The binder covers a mixed surface on the DNA-directed RNA polymerase subunit beta of Nocardia, of which the sequence used here may be a single domain. The surface spans a helix with exposed hydrophobic side chains, the strands beside it, and loops rich in arginine. All structures and outcomes below are model predictions, untested by experiment.

Target sequence: MSVCDFYRRVCDLPAEVNPPHLGRITLRAGRVCGLMMPAFIGSEVKAWMHRAGQQTGPVLTHPRSQRWTFLTAPDLPEDIRLFAEMSRLSVSILRAGEIALPGPGQRPGLFRAWVHPPRDPYRPQGRLVVEAIRRCAAQHTRQRWAVKAPPPVPPQAGR

Starting binder sequence: MDEDFDEDDQDYVQRFREQLKWFRIFAKRVLKSKKNDEKRREDKKLLIEIERGLRSQAKENREIYFSKDDD

Co-folded model of the target and the binder:
Amino acid sequence: MSVCDFYRRVCDLPAEVNPPHLGRITLRAGRVCGLMMPAFIGSEVKAWMHRAGQQTGPVLTHPRSQRWTFLTAPDLPEDIRLFAEMSRLSVSILRAGEIALPGPGQRPGLFRAWVHPPRDPYRPQGRLVVEAIRRCAAQHTRQRWAVKAPPPVPPQAGR
Amino acid sequence: MDEDFDEDDQDYVQRFREQLKWFRIFAKRVLKSKKNDEKRREDKKLLIEIERGLRSQAKENREIYFSKDDD
């Protein structure tokens, strides 16, 4: 079974080889969506979902950008407030277009890889991943605020 | 470091363009609203916040993907 056939038949991913002469595998987003986030948030999200007894589903990494993409069901609403919240956290909601998948002929470790490979048709609802993002980001926001707070020392006269 | 403008760079540009597409969709919806109420004012503030975040993301993307290869 080819890798693309595995994605299509076993994982229920809308994958195709595109373009065929490069052997490149892409997923056309639509009935499968993505949430792309910084890797440090992604690793905490994955851990939080595991502790909550939730399967994370397929998770991609792109080593160059230090980002992870969770593949999800297409359940997130078209809502400006959600978009703004995710944008503030550097999280991209991927609803359309192509998402490159790991395939034969790519160099290991330089391109798309699986943090958590697909093994069956399962994908979490996007709302579950968003909730995990919110939980993890709140902790990082407090840490970043504490580290970046201005020093309490007032300006000194006559220095 | 080796120059590496392969298909991953193009995927990253496409992902950023998707965010811009949604920004434009939301901007059109907010600006075409006939109601001048608090929700519309809040949504305009959200558009400004989103645009600011997209500018920051575009700068970060250039530093990650294109800092090794000047135009």

The binder was a 71-residue miniprotein with two helices and an acidic N-terminus. Each step was compared with the working design, the best one up to that point.

## Step 1: Q19M/L47Y

In the binder's first helix, Gln19 lay against the target's Phe83 and Ser92 and hydrogen-bonded to the Ile93 backbone. In the second, Leu47 rested on the target's Ile80. The pair Q19M/L47Y was strongly disfavored by the calculation, and no reliable binding mode emerged. Methionine cannot reproduce glutamine's hydrogen bond and tyrosine may crowd Ile80, so either could have been responsible.

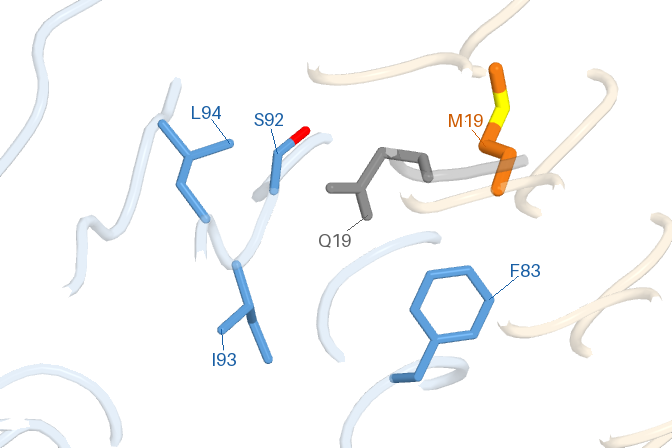
Q19M near the target's Phe83, Ser92, Ile93 and Leu94, with the old side chain gray, the new one orange and target residues blue. The close-ups each come from a single predicted structure, whose polar contacts are dashed; only those that persist from model to model count as bonds in the text.

## Step 2: R15L/L47Y

L47Y was next paired with R15L, replacing a binder arginine that touched the target's Met36 and Leu94 and sat near the like-charged Arg112. Predicted binding was sharply reduced, and the binder could not be placed with confidence. The tyrosine shared with step 1 was a suspect, though it was never tested alone.

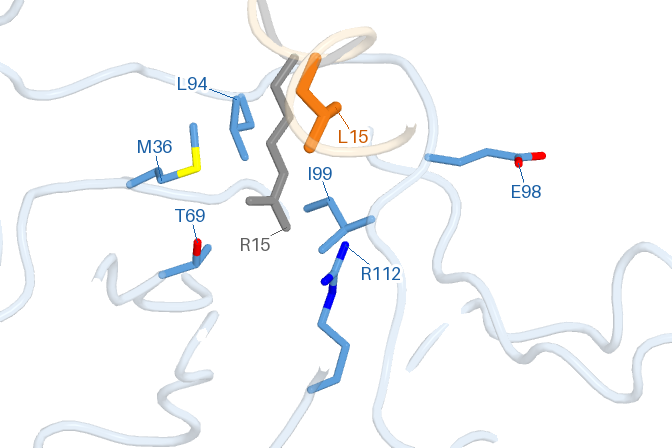
R15L with the target's Met36, Leu94 and Arg112 among the surrounding residues.

## Step 3: D43E/L47I

Both positions, on the second helix, touched the target's Ile80, and Asp43 also formed a salt bridge with Arg81. The variant underperformed in silico. Both new side chains still met Ile80, but Glu43 made no salt bridge, and the binder's Tyr12 lost its hydrogen bond to Arg67. A longer acid and a β-branched isoleucine may have seated the helix differently.

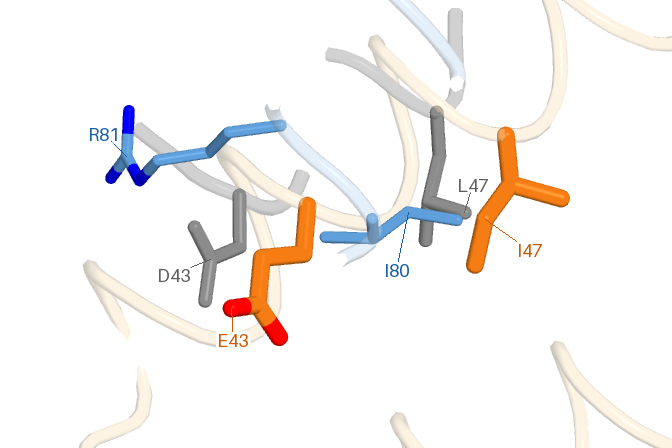
D43E and L47I beside the target's Ile80 and Arg81.

## Step 4: D9S/E42L

These changes removed binder acids that formed salt bridges, Asp9 with the target's Arg64 and Glu42 with Arg81. Predicted binding was essentially unchanged, and the starting design was kept. Neither new residue made a lasting contact, while the binder's Asp4 gained a bridge to Arg24. Exposed ion pairs compete with water, which may explain why these were dispensable.

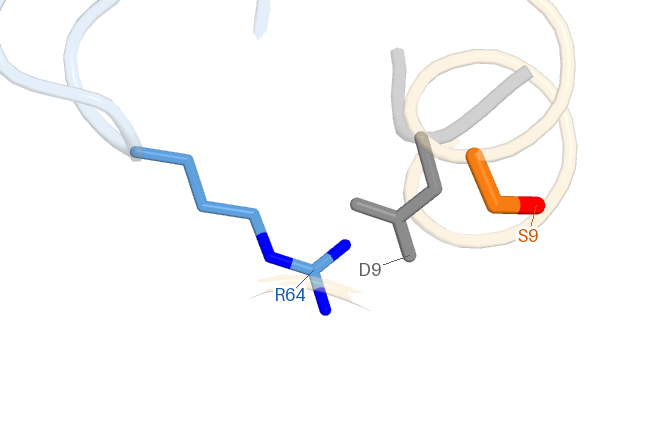
D9S near the target's Arg64.

## Step 5: D4E/D8F

Asp4, in the binder's N-terminal loop, paired with the target's Arg107, while Asp8 on the first helix touched His62 and paired with Arg112. The calculation showed no real preference, so neither change was kept. Glu4 only grazed Arg64 and Leu110, and Phe8 found no steady partner. The binder's Asp9 switched from Arg64 to Arg112, suggesting that neighboring acids could cover for one another.

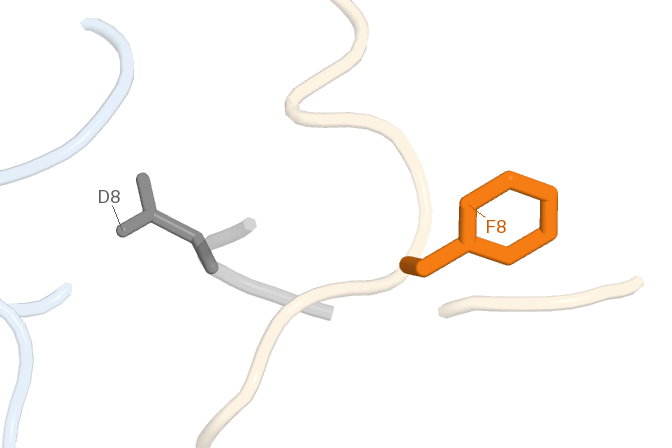
D8F, with the old binder overlaid on the new pose and no target residue near enough to draw.

## Step 6: D9Q/F26W

D9Q replaced the acid facing the target's Arg64, and F26W enlarged a first-helix ring nestled against Glu78, Asp79, Ile80 and Phe83. The modelled interface deteriorated. Gln9 had no stable contact, Trp26 no longer touched Asp79, and the binder shifted, taking its Arg15 off Met36 and Leu94. Since losing Asp9 had been tolerated in step 4, the bulkier ring was the likelier cause.

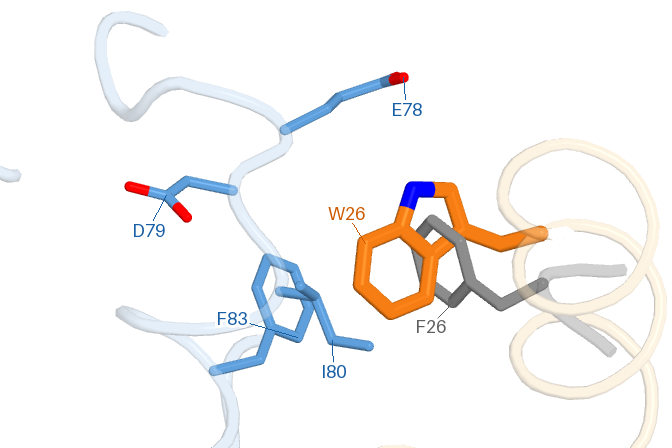
F26W by the target's Glu78, Asp79, Ile80 and Phe83, with the old binder overlaid on the new pose.

## Step 7: Q19M/R29H

Q19M again removed the amide that bonded to the target's Ile93 backbone, and R29H replaced the first-helix partner of the target's Glu78. Predicted affinity was much lower, with no dependable pose. Histidine is shorter than arginine and mostly neutral, making it a poor salt-bridge partner. The recurrence of Met19 also hinted that the backbone hydrogen bond mattered.

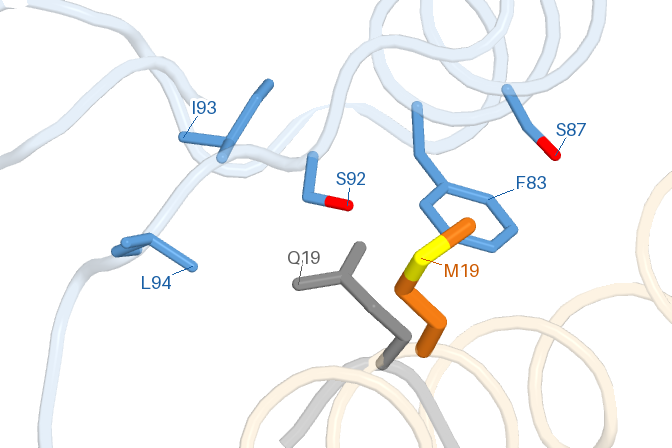
Q19M with the target's Phe83, Ser87, Ser92, Ile93 and Leu94.

## Step 8: D4N/D11S

Here the binder gave up the charges of Asp4 and Asp11, which paired with the target's Arg107 and Arg112, respectively. The variant performed about the same in silico and was set aside. Asn4 merely brushed Arg107, and Ser11 held no contact. The acids remaining nearby probably still complemented this basic patch.

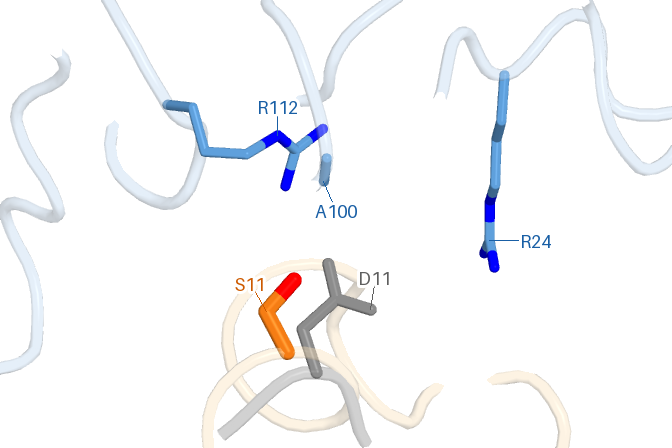
D11S near the target's Arg24, Ala100 and Arg112.

## Step 9: Y12Q/L46N

On the first helix, Tyr12 leaned on the target's Met36 and Arg67, hydrogen-bonding to the latter. On the second, Leu46 touched Ile80, Arg81 and Ala84. Predicted binding was improved, and Y12Q/L46N became the working design.

Gln12 hydrogen-bonded to His62 and Arg67, Asn46 stayed against Ile80 and Ala84, and the binder's Asn61 gained a hydrogen bond to Arg67. The salt bridges from the binder's Asp43 to Arg81 and Glu49 to Arg88 disappeared. Smaller polar side chains may have let the helices settle better, but neither change could be credited alone.

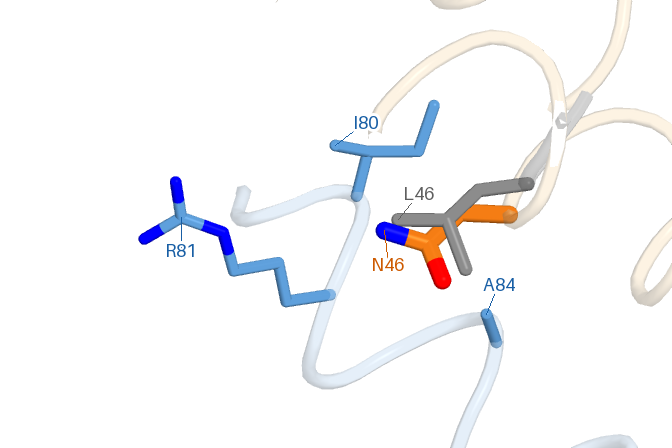
L46N against the target's Ile80, Arg81 and Ala84.

## Step 10: Q57D/I64E

In the working design, the second helix's Gln57 hydrogen-bonded to the target's Ser92. Ile64 lay against Arg64 and Ser65 of the target, with a backbone hydrogen bond to the arginine. Introducing acids left predicted affinity about level, and they were not retained. Asp57 only skimmed Arg67, and Glu64 skimmed Arg64 and Ser65. Nearby arginines were evidently not enough to secure new salt bridges.

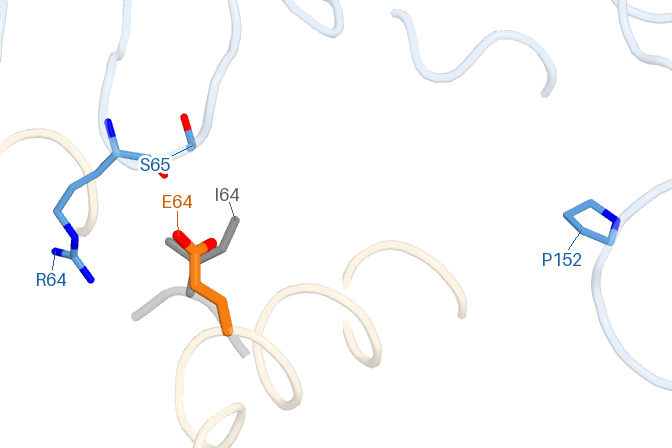
I64E near the target's Arg64, Ser65 and Pro152.

## Step 11: F5L/W22Y

Phe5, in the N-terminal loop, touched the target's Arg64 and Leu110, and Trp22 on the first helix lay against Glu78, Phe83 and Arg95. The modelled interface neither improved nor deteriorated appreciably, so the working design stood. Leu5 retained only Arg64, whereas Tyr22 kept the tryptophan's partners and added a hydrogen bond to Arg95. A smaller aromatic ring apparently served this site adequately.

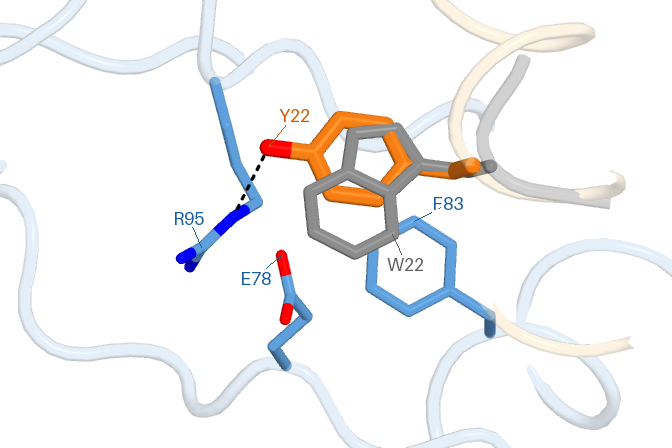
W22Y among the target's Glu78, Phe83 and Arg95.

## Step 12: E7D/F26V

E7D shortened a first-helix acid that touched and paired with the target's Arg24. F26V removed the ring lying against Glu78, Asp79, Ile80 and Phe83. This variant badly underperformed in silico and yielded no trustworthy pose. Valine probably could not fill the ring's space, although the shorter acid may have contributed.

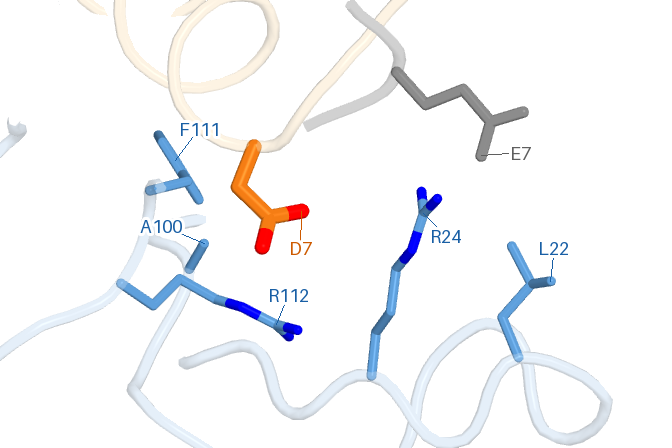
E7D near the target's Arg24, Ala100, Phe111 and Arg112, with the variant overlaid on the earlier design's pose.

## Step 13: D8E/Q12M

The binder's Asp8 paired with the target's Arg112, and Gln12 hydrogen-bonded to His62 and Arg67. Predicted binding barely moved, and the changes were dropped. Glu8 rested on Arg64 instead, and Met12 had no persistent contact. This suggested that Gln12's hydrogen bonds were not essential to the gain in step 9.

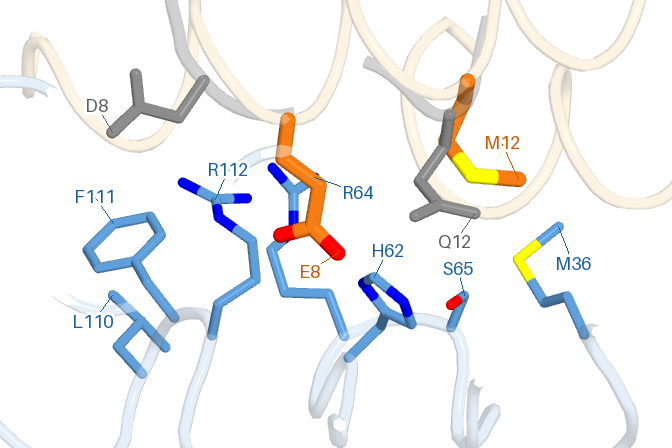
D8E and Q12M with nearby target residues including His62, Arg64, Ser65 and Arg112.

## Step 14: F26E/E49Y

F26E put an acid in place of the ring beside the target's Glu78, Asp79, Ile80 and Phe83. E49Y replaced a second-helix residue resting on Arg88. The calculation heavily disfavored the combination.

Tyr49 still touched Arg88, but Glu26 lost the ring's packing and sat near the like-charged Glu78. The binder's Trp22 also came away from Glu78 and Arg95, and its Arg29 lost the bridge to Glu78. Repulsion together with lost hydrophobic contact was the likely explanation.

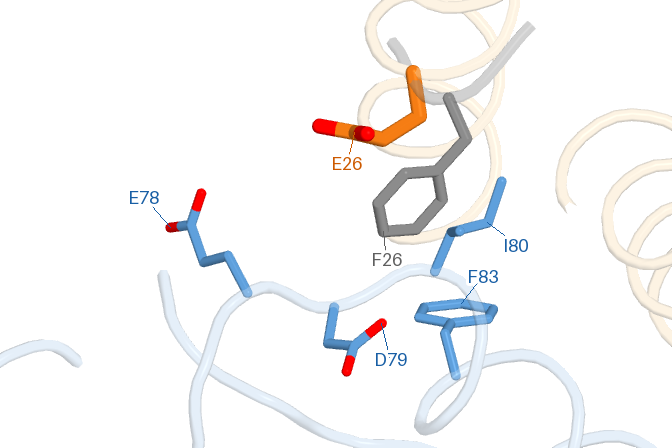
F26E beside the target's Glu78, Asp79, Ile80 and Phe83.

## Step 15: F5L/D70N

F5L again replaced the ring touching the target's Arg64 and Leu110. Its partner was D70N, at the end of the second helix, where the aspartate had no regular target contact. The variant outperformed the working design in silico and took its place.

Leu5 made a backbone hydrogen bond to Arg24, the binder's Asp8 met Arg64, and its Asp11 hydrogen-bonded to His62. Gln12 and Asn61 lost their bonds to Arg67, and Asn70 remained unengaged. The N-terminus may have found a better fit, but F5L had brought no gain alongside W22Y, so the contacts did not fully explain the result.

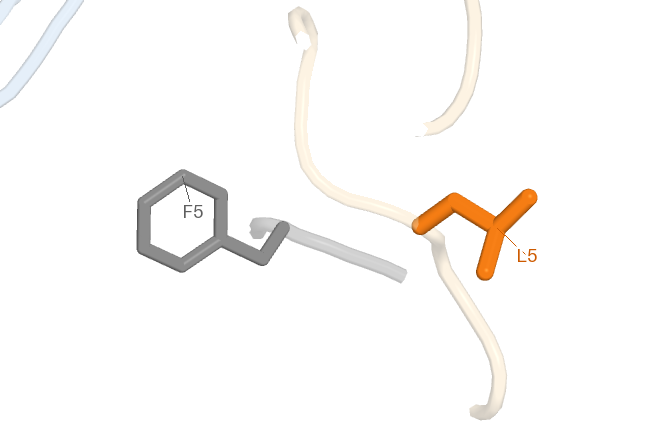
F5L, with the old binder overlaid on the new pose and no target residue within drawing range.

## Step 16: I64V/D71E

By now the binder's Ile64 had no steady hold on the target, and neither did the C-terminal Asp71. Predicted affinity stayed much the same, and the changes were not adopted. Val64 only brushed the target's Arg64 and Glu71 stayed free, as might be expected of conservative changes at the periphery. The binder's Glu7 lost its salt bridge to Arg24.

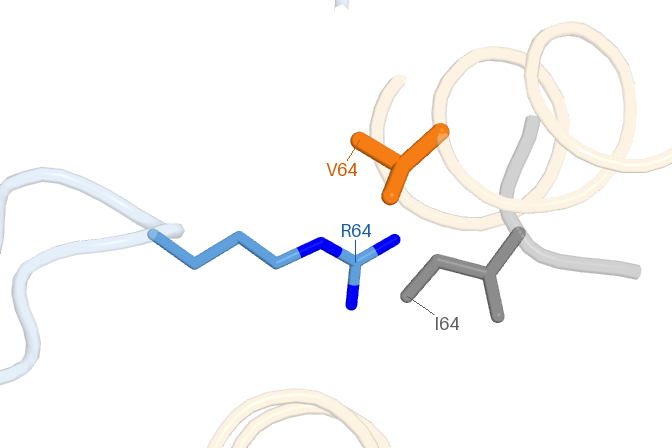
I64V near the target's Arg64, with the old binder overlaid on the new pose.

## Step 17: W22K/Q57R

These changes put positive charges in place of Trp22, which lay against the target's Glu78, Phe83 and Arg95, and Gln57, which only grazed Ser92. Predicted binding fell steeply, leaving no credible pose. Lysine lacks the flat face shared by tryptophan and tyrosine and may have been repelled by Arg95. Arg57 could likewise have been unwelcome near the target's Arg67.

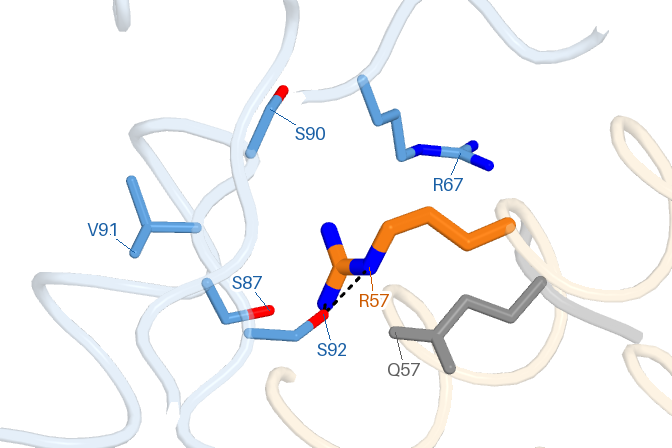
Q57R with the target's Arg67, Ser87, Ser90, Val91 and Ser92.

## The resulting design

The best design came from step 15. It carried F5L/Y12Q/L46N/D70N, outperformed the starting binder in silico, and had a confidently predicted interface.

Final binder sequence: MDEDLDEDDQDQVQRFREQLKWFRIFAKRVLKSKKNDEKRREDKKNLIEIERGLRSQAKENREIYFSKDND

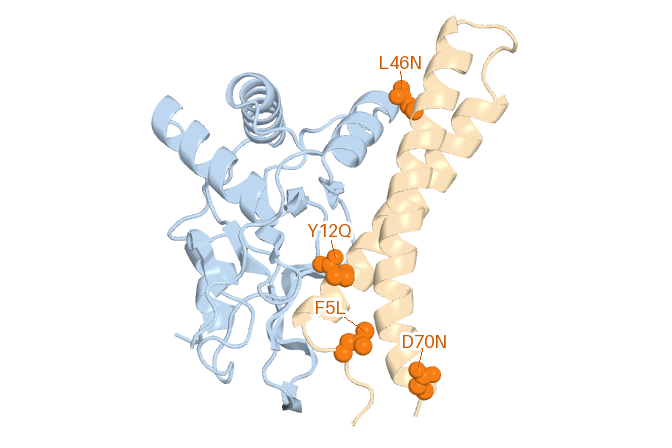
The final complex, with the target pale blue, the binder pale orange and side chains that differ from the start as orange spheres.

## What the predictions favor

Changes always came in pairs, so these preferences are inferences. The predictions favor a binder anchored around the target's Ile80 and Phe83, with phenylalanine at binder position 26 and tryptophan or tyrosine at 22. Leu47 and Ile50 complete that hydrophobic face, while position 46 at its rim accepts asparagine. Gln19, which bonds to the target's Ile93 backbone, is worth keeping, as are Arg29 opposite Glu78 and Arg15 over Met36 and Leu94.

The target's Arg24, Arg64 and Arg112 are met by an acidic binder N-terminus, where the acids at 4, 8, 9 and 11 each appeared replaceable. Positions 12 and 64 also tolerated varied side chains. The calculations argue against charge at 22 or 26, a larger or much smaller residue at 26, methionine at 19 and tyrosine at 47.